# A helical minibinder against a bacterial type 11 methyltransferase

An exposed phenylalanine sits in the middle of this site on a bacterial type 11 methyltransferase, amid a helical patch of greasy side chains edged by prolines and basic residues. The structures described here came from prediction, and the effects on binding are computed estimates, with nothing measured.

Target sequence: MSNTVSAATLYDRTYFDYQREMGVFGGWANGPFFQPYIKPSDKVIDFGCGGGYLLKQLTCGEKMGIEINDQARLVATHNGIQTVSSAHDIADNWADVIISSHALEHTSRPLDEITLLKDKLRPGGLIVFIVPSEGASNAFNPKNPDHHLYTWSPMCLGNLFHQAGFSVVSAKALIHRWPPLYKFIAKFGRGVFDLSCRLYGFLRIPQYVQSRVVAQK

Starting binder: MKGLSKEEKKKLEMIAIAEAMFGAIIVSLPFDLKHGASSPENYSEEEKATLDAYEEEFEAIFDKEMEAIRS

Predicted structure:
Amino acid sequence: MSNTVSAATLYDRTYFDYQREMGVFGGWANGPFFQPYIKPSDKVIDFGCGGGYLLKQLTCGEKMGIEINDQARLVATHNGIQTVSSAHDIADNWADVIISSHALEHTSRPLDEITLLKDKLRPGGLIVFIVPSEGASNAFNPKNPDHHLYTWSPMCLGNLFHQAGFSVVSAKALIHRWPPLYKFIAKFGRGVFDLSCRLYGFLRIPQYVQSRVVAQK
Amino acid sequence: MKGLSKEEKKKLEMIAIAEAMFGAIIVSLPFDLKHGASSPENYSEEEKATLDAYEEEFEAIFDKEMEAIRS
Repeated sequence: MSNTVSAATLYDRTYFDYQREMGVFGGWANGPFFQPYIKPSDKVIDFGCGGGYLLKQLTCGEKMGIEINDQARLVATHNGIQTVSSAHDIADNWADVIISSHALEHTSRPLDEITLLKDKLRPGGLIVFIVPSEGASNAFNPKNPDHHLYTWSPMCLGNLFHQAGFSVVSAKALIHRWPPLYKFIAKFGRGVFDLSCRLYGFLRIPQYVQSRVVAQK
Repeated sequence: MKGLSKEEKKKLEMIAIAEAMFGAIIVSLPFDLKHGASSPENYSEEEKATLDAYEEEFEAIFDKEMEAIRS
């Protein structure tokens, strides 16, 4: 490798640093929504794990990510997270807890997906999913870069998991939304960050909330 | 700030933090209303630059307030 390696190394380091910072922040921010359901010895699956930053934040036994995107799985591997591209590749009854953050809304057949995931959860295990719940005032915008095929109110999310055969423990709104200047706000610590997100989430209720379901196999 | 107790200065520090937080919320809202659920990573380069400028301004304001309270 020659002079090109030096320039490429500098560019890659700057790009890598930004990607890592954003992933680390997301894991930090969202970890508290899942950790209460996870014991230190638990085996955990993250459905749609991305680069593995959420799993990395969690205190648990074994961690397994499901992620269809090859580049995201490479990042997850660099974060020390074992991944597969399909739930089919995981042994039945392997997990004590299955989590997901903002993934199910992108799937073609969400009922089929969670039904398959049920097979990977041990009897009595928990599944905890967080998804966006977009209000009726959100008109279709072809420039919107999100590819949300579904949105669920808490009621509909609960019905979905019930239909898949889970015992639904709870399905409720999660009032927490990052203001665009969240990075600045986060400099004041977890308490100020979460307070701002709860306040901002309340201001956005007519148009956006999150739905969280907790269900048991 | 002359004439204020340590406890009173701490209350002013909390107020400065609250002002910074609410200011950030206020300037954030128009972007969020325009972009819906999308995160700032998906904004235009011009919009990202505007957010960076707000962050710089708020940091400068906060630092100046903290200096005044603590002096």

That phenylalanine is Phe184. The starting binder laid two helices across it and its neighbours Leu181 and Phe188, while the connecting loop reached toward Pro145 and Asp146. Below, residues numbered above 100 are the target's, and the rest are the binder's unless stated otherwise.

## The first helix and the connecting loop

The opening round combined S28G and N42H, and binding was predicted to improve. In the first helix, Ser28 had touched Pro179, Pro180 and Tyr200 and hydrogen-bonded to the Leu181 backbone; glycine only grazed Pro180. Ile25 now reached Pro179 and Leu29 reached Leu203, so losing the side chain may have let the helix settle differently. In the loop, His42 kept the asparagine's contact with Pro145. Both mutations entered the working design.

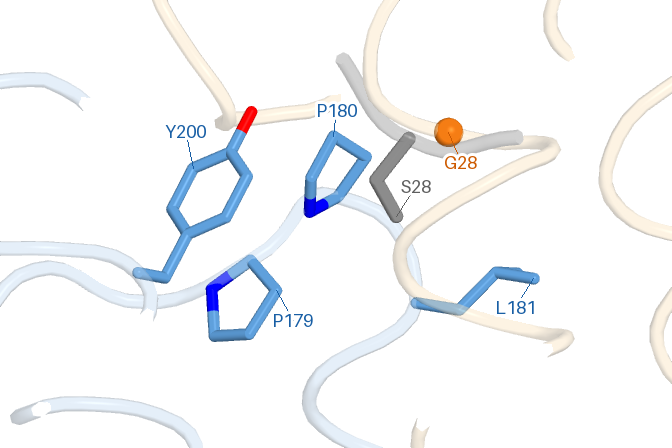
S28G beside Pro179, Pro180, Leu181 and Tyr200, with the old side chain gray, the new one orange and target residues blue. Here and below, any dashes link polar atoms that lie close in one sampled model; the text counts only contacts that most of the models share.

I25M, L29A and F58V together raised a flag for a large predicted loss of affinity. Met25 kept the isoleucine's partners and added Ser196, but Ala29 gave up the leucine's hold on Tyr200 and Leu203. Val58, in the second helix, still met Phe184 with a smaller side chain. Thinner hydrophobic packing was the likely cost.

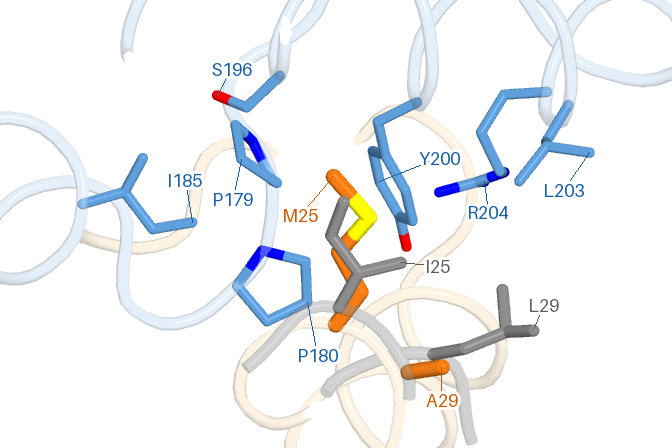
I25M and L29A near Pro179, Ser196, Tyr200 and Leu203.

Under A37I, S38K, E57A and E59D, the modelled interface became stronger. Ala37 had only brushed Arg177, whereas isoleucine reached Glu134, Asn138 and Tyr208 and made a backbone hydrogen bond to Asn144. Lys38 traded the serine's contacts with Trp178, Pro179 and Pro180 for Pro145. Position 57 stayed off the target, and Asp59 kept the Lys187 salt bridge while adding contact with Phe184. The loop's wider reach may have helped, and all four were carried forward.

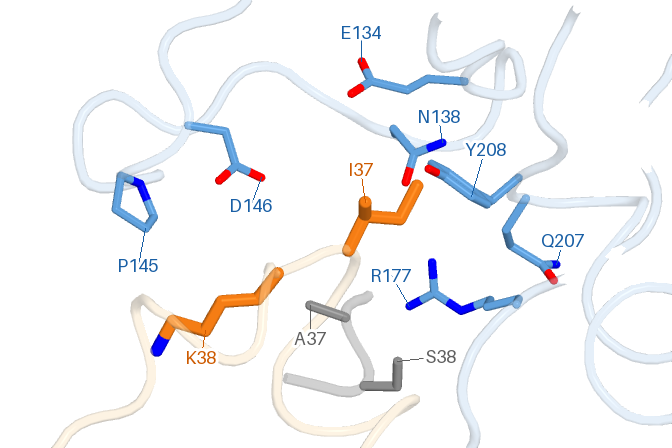
A37I and S38K among Glu134, Asn138, Pro145, Arg177 and Tyr208.

## Around Phe184 and Arg204

The A20V, F58K and D59Q variant was predicted to bind far more weakly, and it had no reliable placement on the target. Ala20 had faced Phe184 and Phe188, Phe58 had covered Leu181 and Phe184, and Asp59 had paired with Lys187. Putting lysine on a greasy patch while removing a neighbouring acid seemed the likeliest trouble.

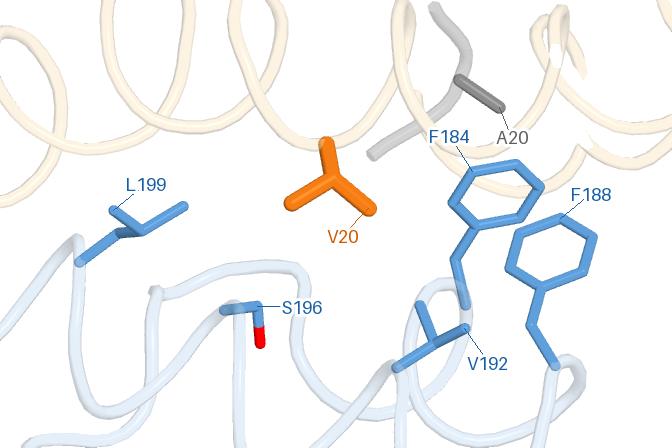
A20V near Phe184 and Phe188, with the variant superimposed on the earlier design's pose.

I17Y, D32L, L33D and D59W drew a warning of a steep drop in computed affinity. No dependable complex emerged. Ile17 had rested against Phe188 and Val192, and Leu33 had skimmed Arg204. Leucine and tryptophan could not reproduce the salt bridges from Asp32 to Arg177 and Arg204 or from Asp59 to Lys187, which probably contributed.

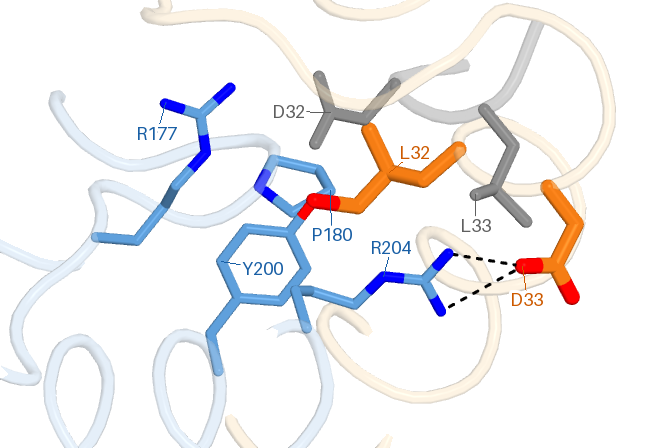
D32L and L33D near Arg177, Pro180, Tyr200 and Arg204.

With L33S, I37T, E41M and D52W, the interface was expected to become much weaker. The binder's position was left uncertain. Leu33 and Glu41 had made only glancing contacts, so the more plausible losses were Ile37's fit against Glu134, Asn138 and Tyr208 and the salt bridge from Asp52 to Lys183.

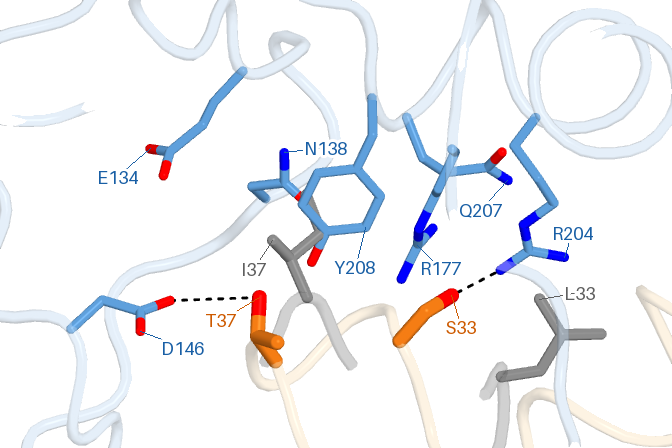
I37T and L33S near Glu134, Asn138, Arg204 and Tyr208.

For A24I with V27G, predicted binding was badly impaired, and the docking could not be trusted. Ala24 had nestled among Leu181, Phe184 and Ile185, where a branched side chain might not fit. Glycine at 27 removed a side chain that had touched Leu181, and may also have loosened the helix.

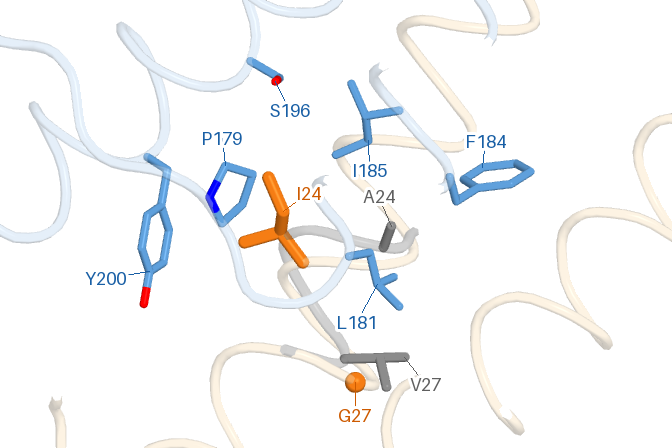
A24I and V27G near Leu181, Phe184 and Ile185.

F22Y, E41T and E55R were flagged for a major predicted affinity loss, again without a credible binding mode. Phe22 had lain against Leu199, Glu55 against Phe184, and Glu41 at the fringe. Arginine at 55 would bring positive charge near Lys183 and Lys187, though the added hydroxyl at 22 could also have mattered.

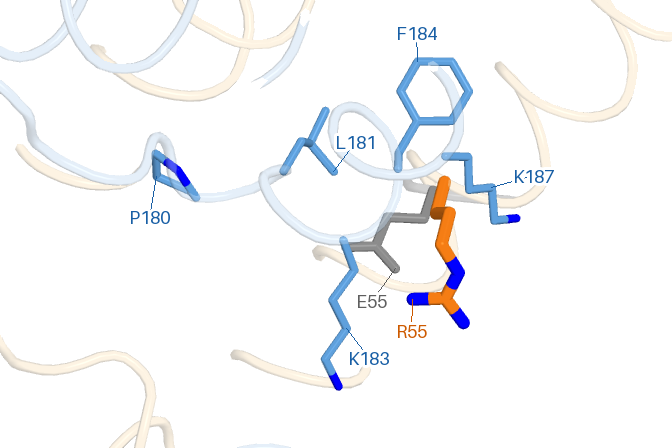
E55R near Leu181, Lys183, Phe184 and Lys187.

Under A24I and D59Q, the computed interface weakened greatly. Ile24 met Pro179 and Ser196 instead of the alanine's Leu181, Phe184 and Ile185, and Ile17 lost Phe188 and Val192, as though the helix had been pushed aside. Gln59 reduced the Lys187 salt bridge to a hydrogen bond. Each mutation had now appeared in two poor variants, but never alone.

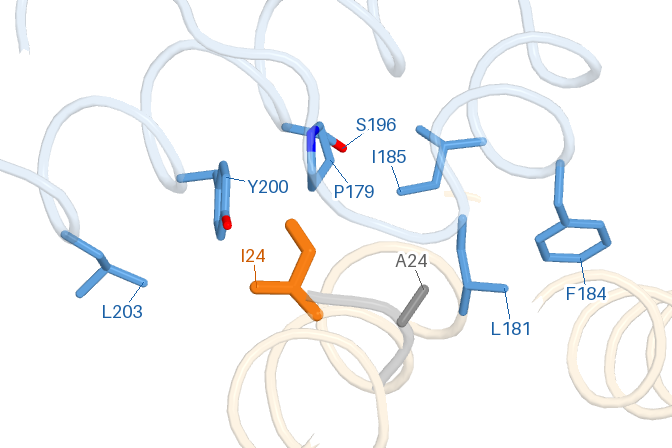
A24I among Pro179, Leu181, Phe184, Ile185 and Ser196.

## The loop and the hydrophobic flanks

The loop variant I37Q, K38M and P40L was predicted to bind much less well, and no convincing arrangement was found. It replaced Ile37 by Tyr208, Lys38 by Pro145, and Pro40, which had touched the target's Met22 and Tyr182 and made a backbone hydrogen bond to the target's Tyr18. Proline's rigidity may have kept that loop in shape.

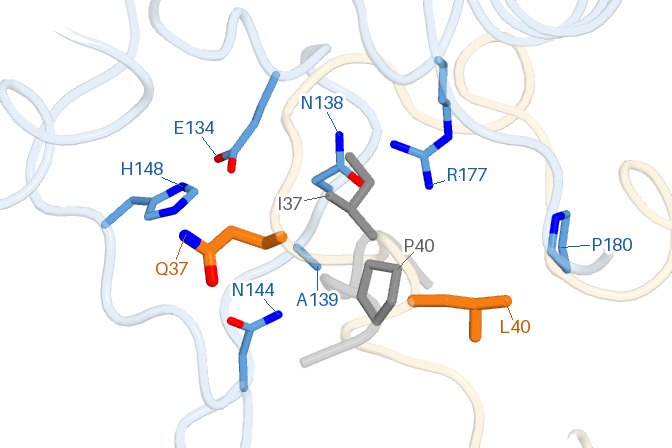
I37Q and P40L with Glu134, Asn138, Asn144 and Pro180, the variant overlaid on the earlier design's pose.

L51V, D59S and F62L, all in the second helix, signalled a predicted loss of affinity, clear but less severe. Val51 still touched Pro180 and Leu62 still touched Phe188, though with smaller side chains. Ser59 stayed beside Phe184 but lost the Lys187 salt bridge. Across the bundle, Ile17, Ala20 and Met21 each shed a hydrophobic partner, suggesting a looser fit.

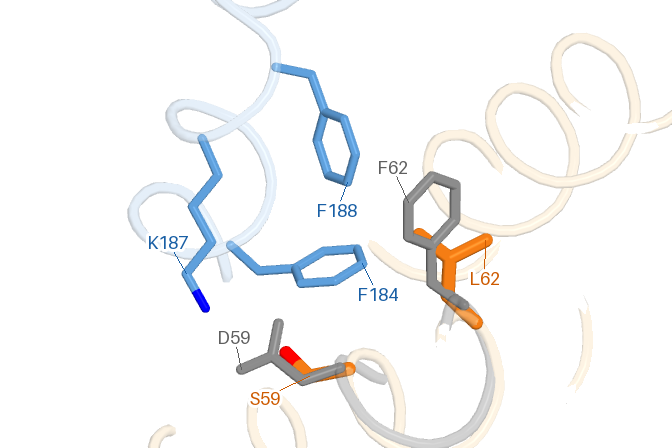
D59S and F62L beside Phe184, Lys187 and Phe188.

With L29F, H42N and F58L, the modelled interface became far weaker. Phe29 kept Tyr200 and Leu203, and Asn42 matched the histidine's contact with Pro145 and hydrogen bond to Asp146. Leu58 retained Phe184 but lost Leu181, as did Val27. These modest contact changes did not fully explain so large a drop.

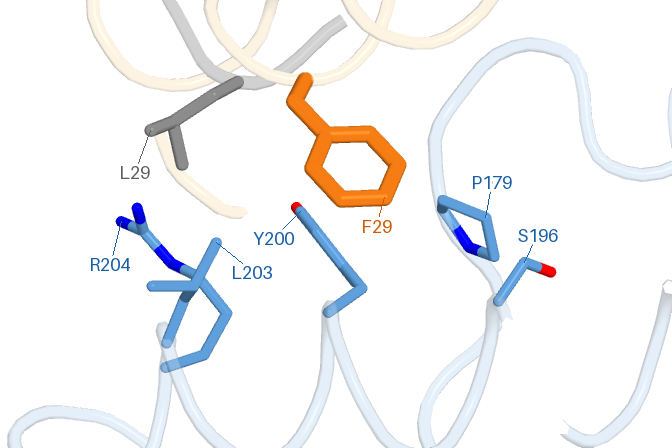
L29F near Tyr200, Leu203 and Arg204.

## Phe188 and the Lys183 edge

For A20F, P30E and L33K, binding was predicted to improve. Phe20 faced Phe184 and Phe188, as alanine had, presumably covering more of their rings. Position 30 remained off the target, though removing proline may have steadied the helix, and Lys33 dropped the leucine's faint touch on Arg204. The gain came even though Asp32 lost its Arg177 salt bridge. All three joined the working design, with no way to divide the credit.

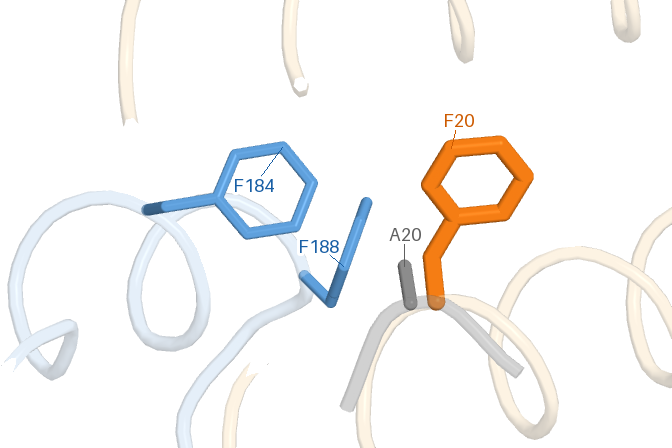
A20F against Phe184 and Phe188.

I17M, A24G and E55Y brought a flag for a large computed loss in affinity. Met17 kept Phe188 but lost Val192, and Gly24 scarcely reached Leu181 and Ile185, leaving the alanine's niche underfilled. Tyr55 kept the glutamate's contacts with Leu181 and Lys183, adding Phe184 and a hydrogen bond to the Pro180 backbone. However, it removed an acid beside Lys183, and the salt bridge from Asp52 to that lysine also disappeared.

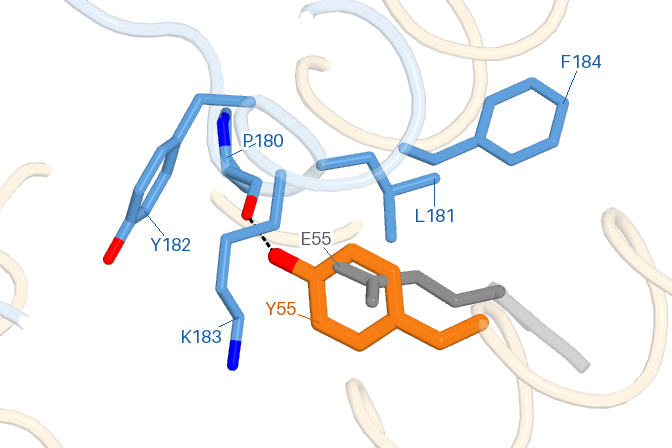
E55Y beside Pro180, Leu181, Lys183 and Phe184.

Under K38Y, E45L and E55M, the interface was expected to weaken sharply, and the binder could not be placed with confidence. Lys38 had by then only grazed Arg177, Glu45 had rested on the target's Tyr11, and Glu55 had lain along Leu181 and Lys183. As with arginine and tyrosine at 55, losing negative charge at this basic edge was a plausible but unisolated cause.

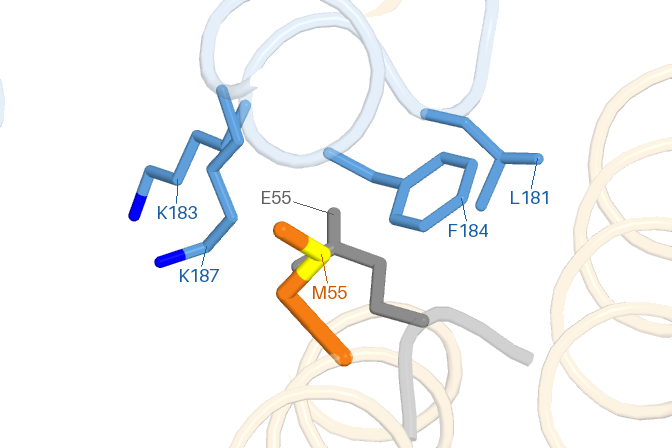
E55M near Leu181, Lys183, Phe184 and Lys187.

## The assembled interface

The best design came from the thirteenth round and carried A20F, S28G, P30E, L33K, A37I, S38K, N42H, E57A and E59D. It was predicted to bind far better than the starting design, with a confidently modelled interface.

Final binder: MKGLSKEEKKKLEMIAIAEFMFGAIIVGLEFDKKHGIKSPEHYSEEEKATLDAYEEAFDAIFDKEMEAIRS

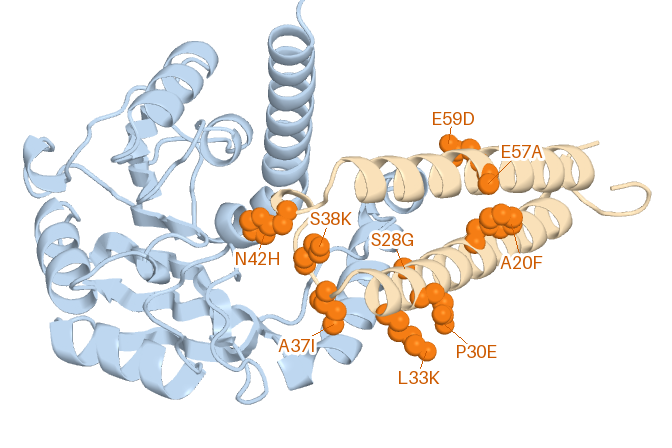
The final complex, with the target pale blue, the binder pale orange and side chains that differ from the start shown as orange spheres.

Since mutations always came in groups, the preferences at single positions remained inferences. The predictions favored full hydrophobic cover of Leu181, Phe184 and Phe188, supplied by Ile17, Phe20, Val27, Leu51, Phe58 and Phe62. Met21, Phe22, Ile25 and Leu29 extended that cover along the stretch from Val192 to Leu203. Close to the target they favored small residues, with alanine at 24 and glycine at 28.

At the rim they favored acids, with Asp32 facing Arg204, Asp52 and Glu55 by Lys183, and Asp59 facing Lys187. In the loop they favored Ile37, Pro40 and His42, the last beside Pro145 and Asp146. The changes they argued against were shrinking the large hydrophobic side chains, making position 24 bulkier or emptier, stripping the loop of its isoleucine and proline, and putting neutral or positive residues in place of the rim's acids.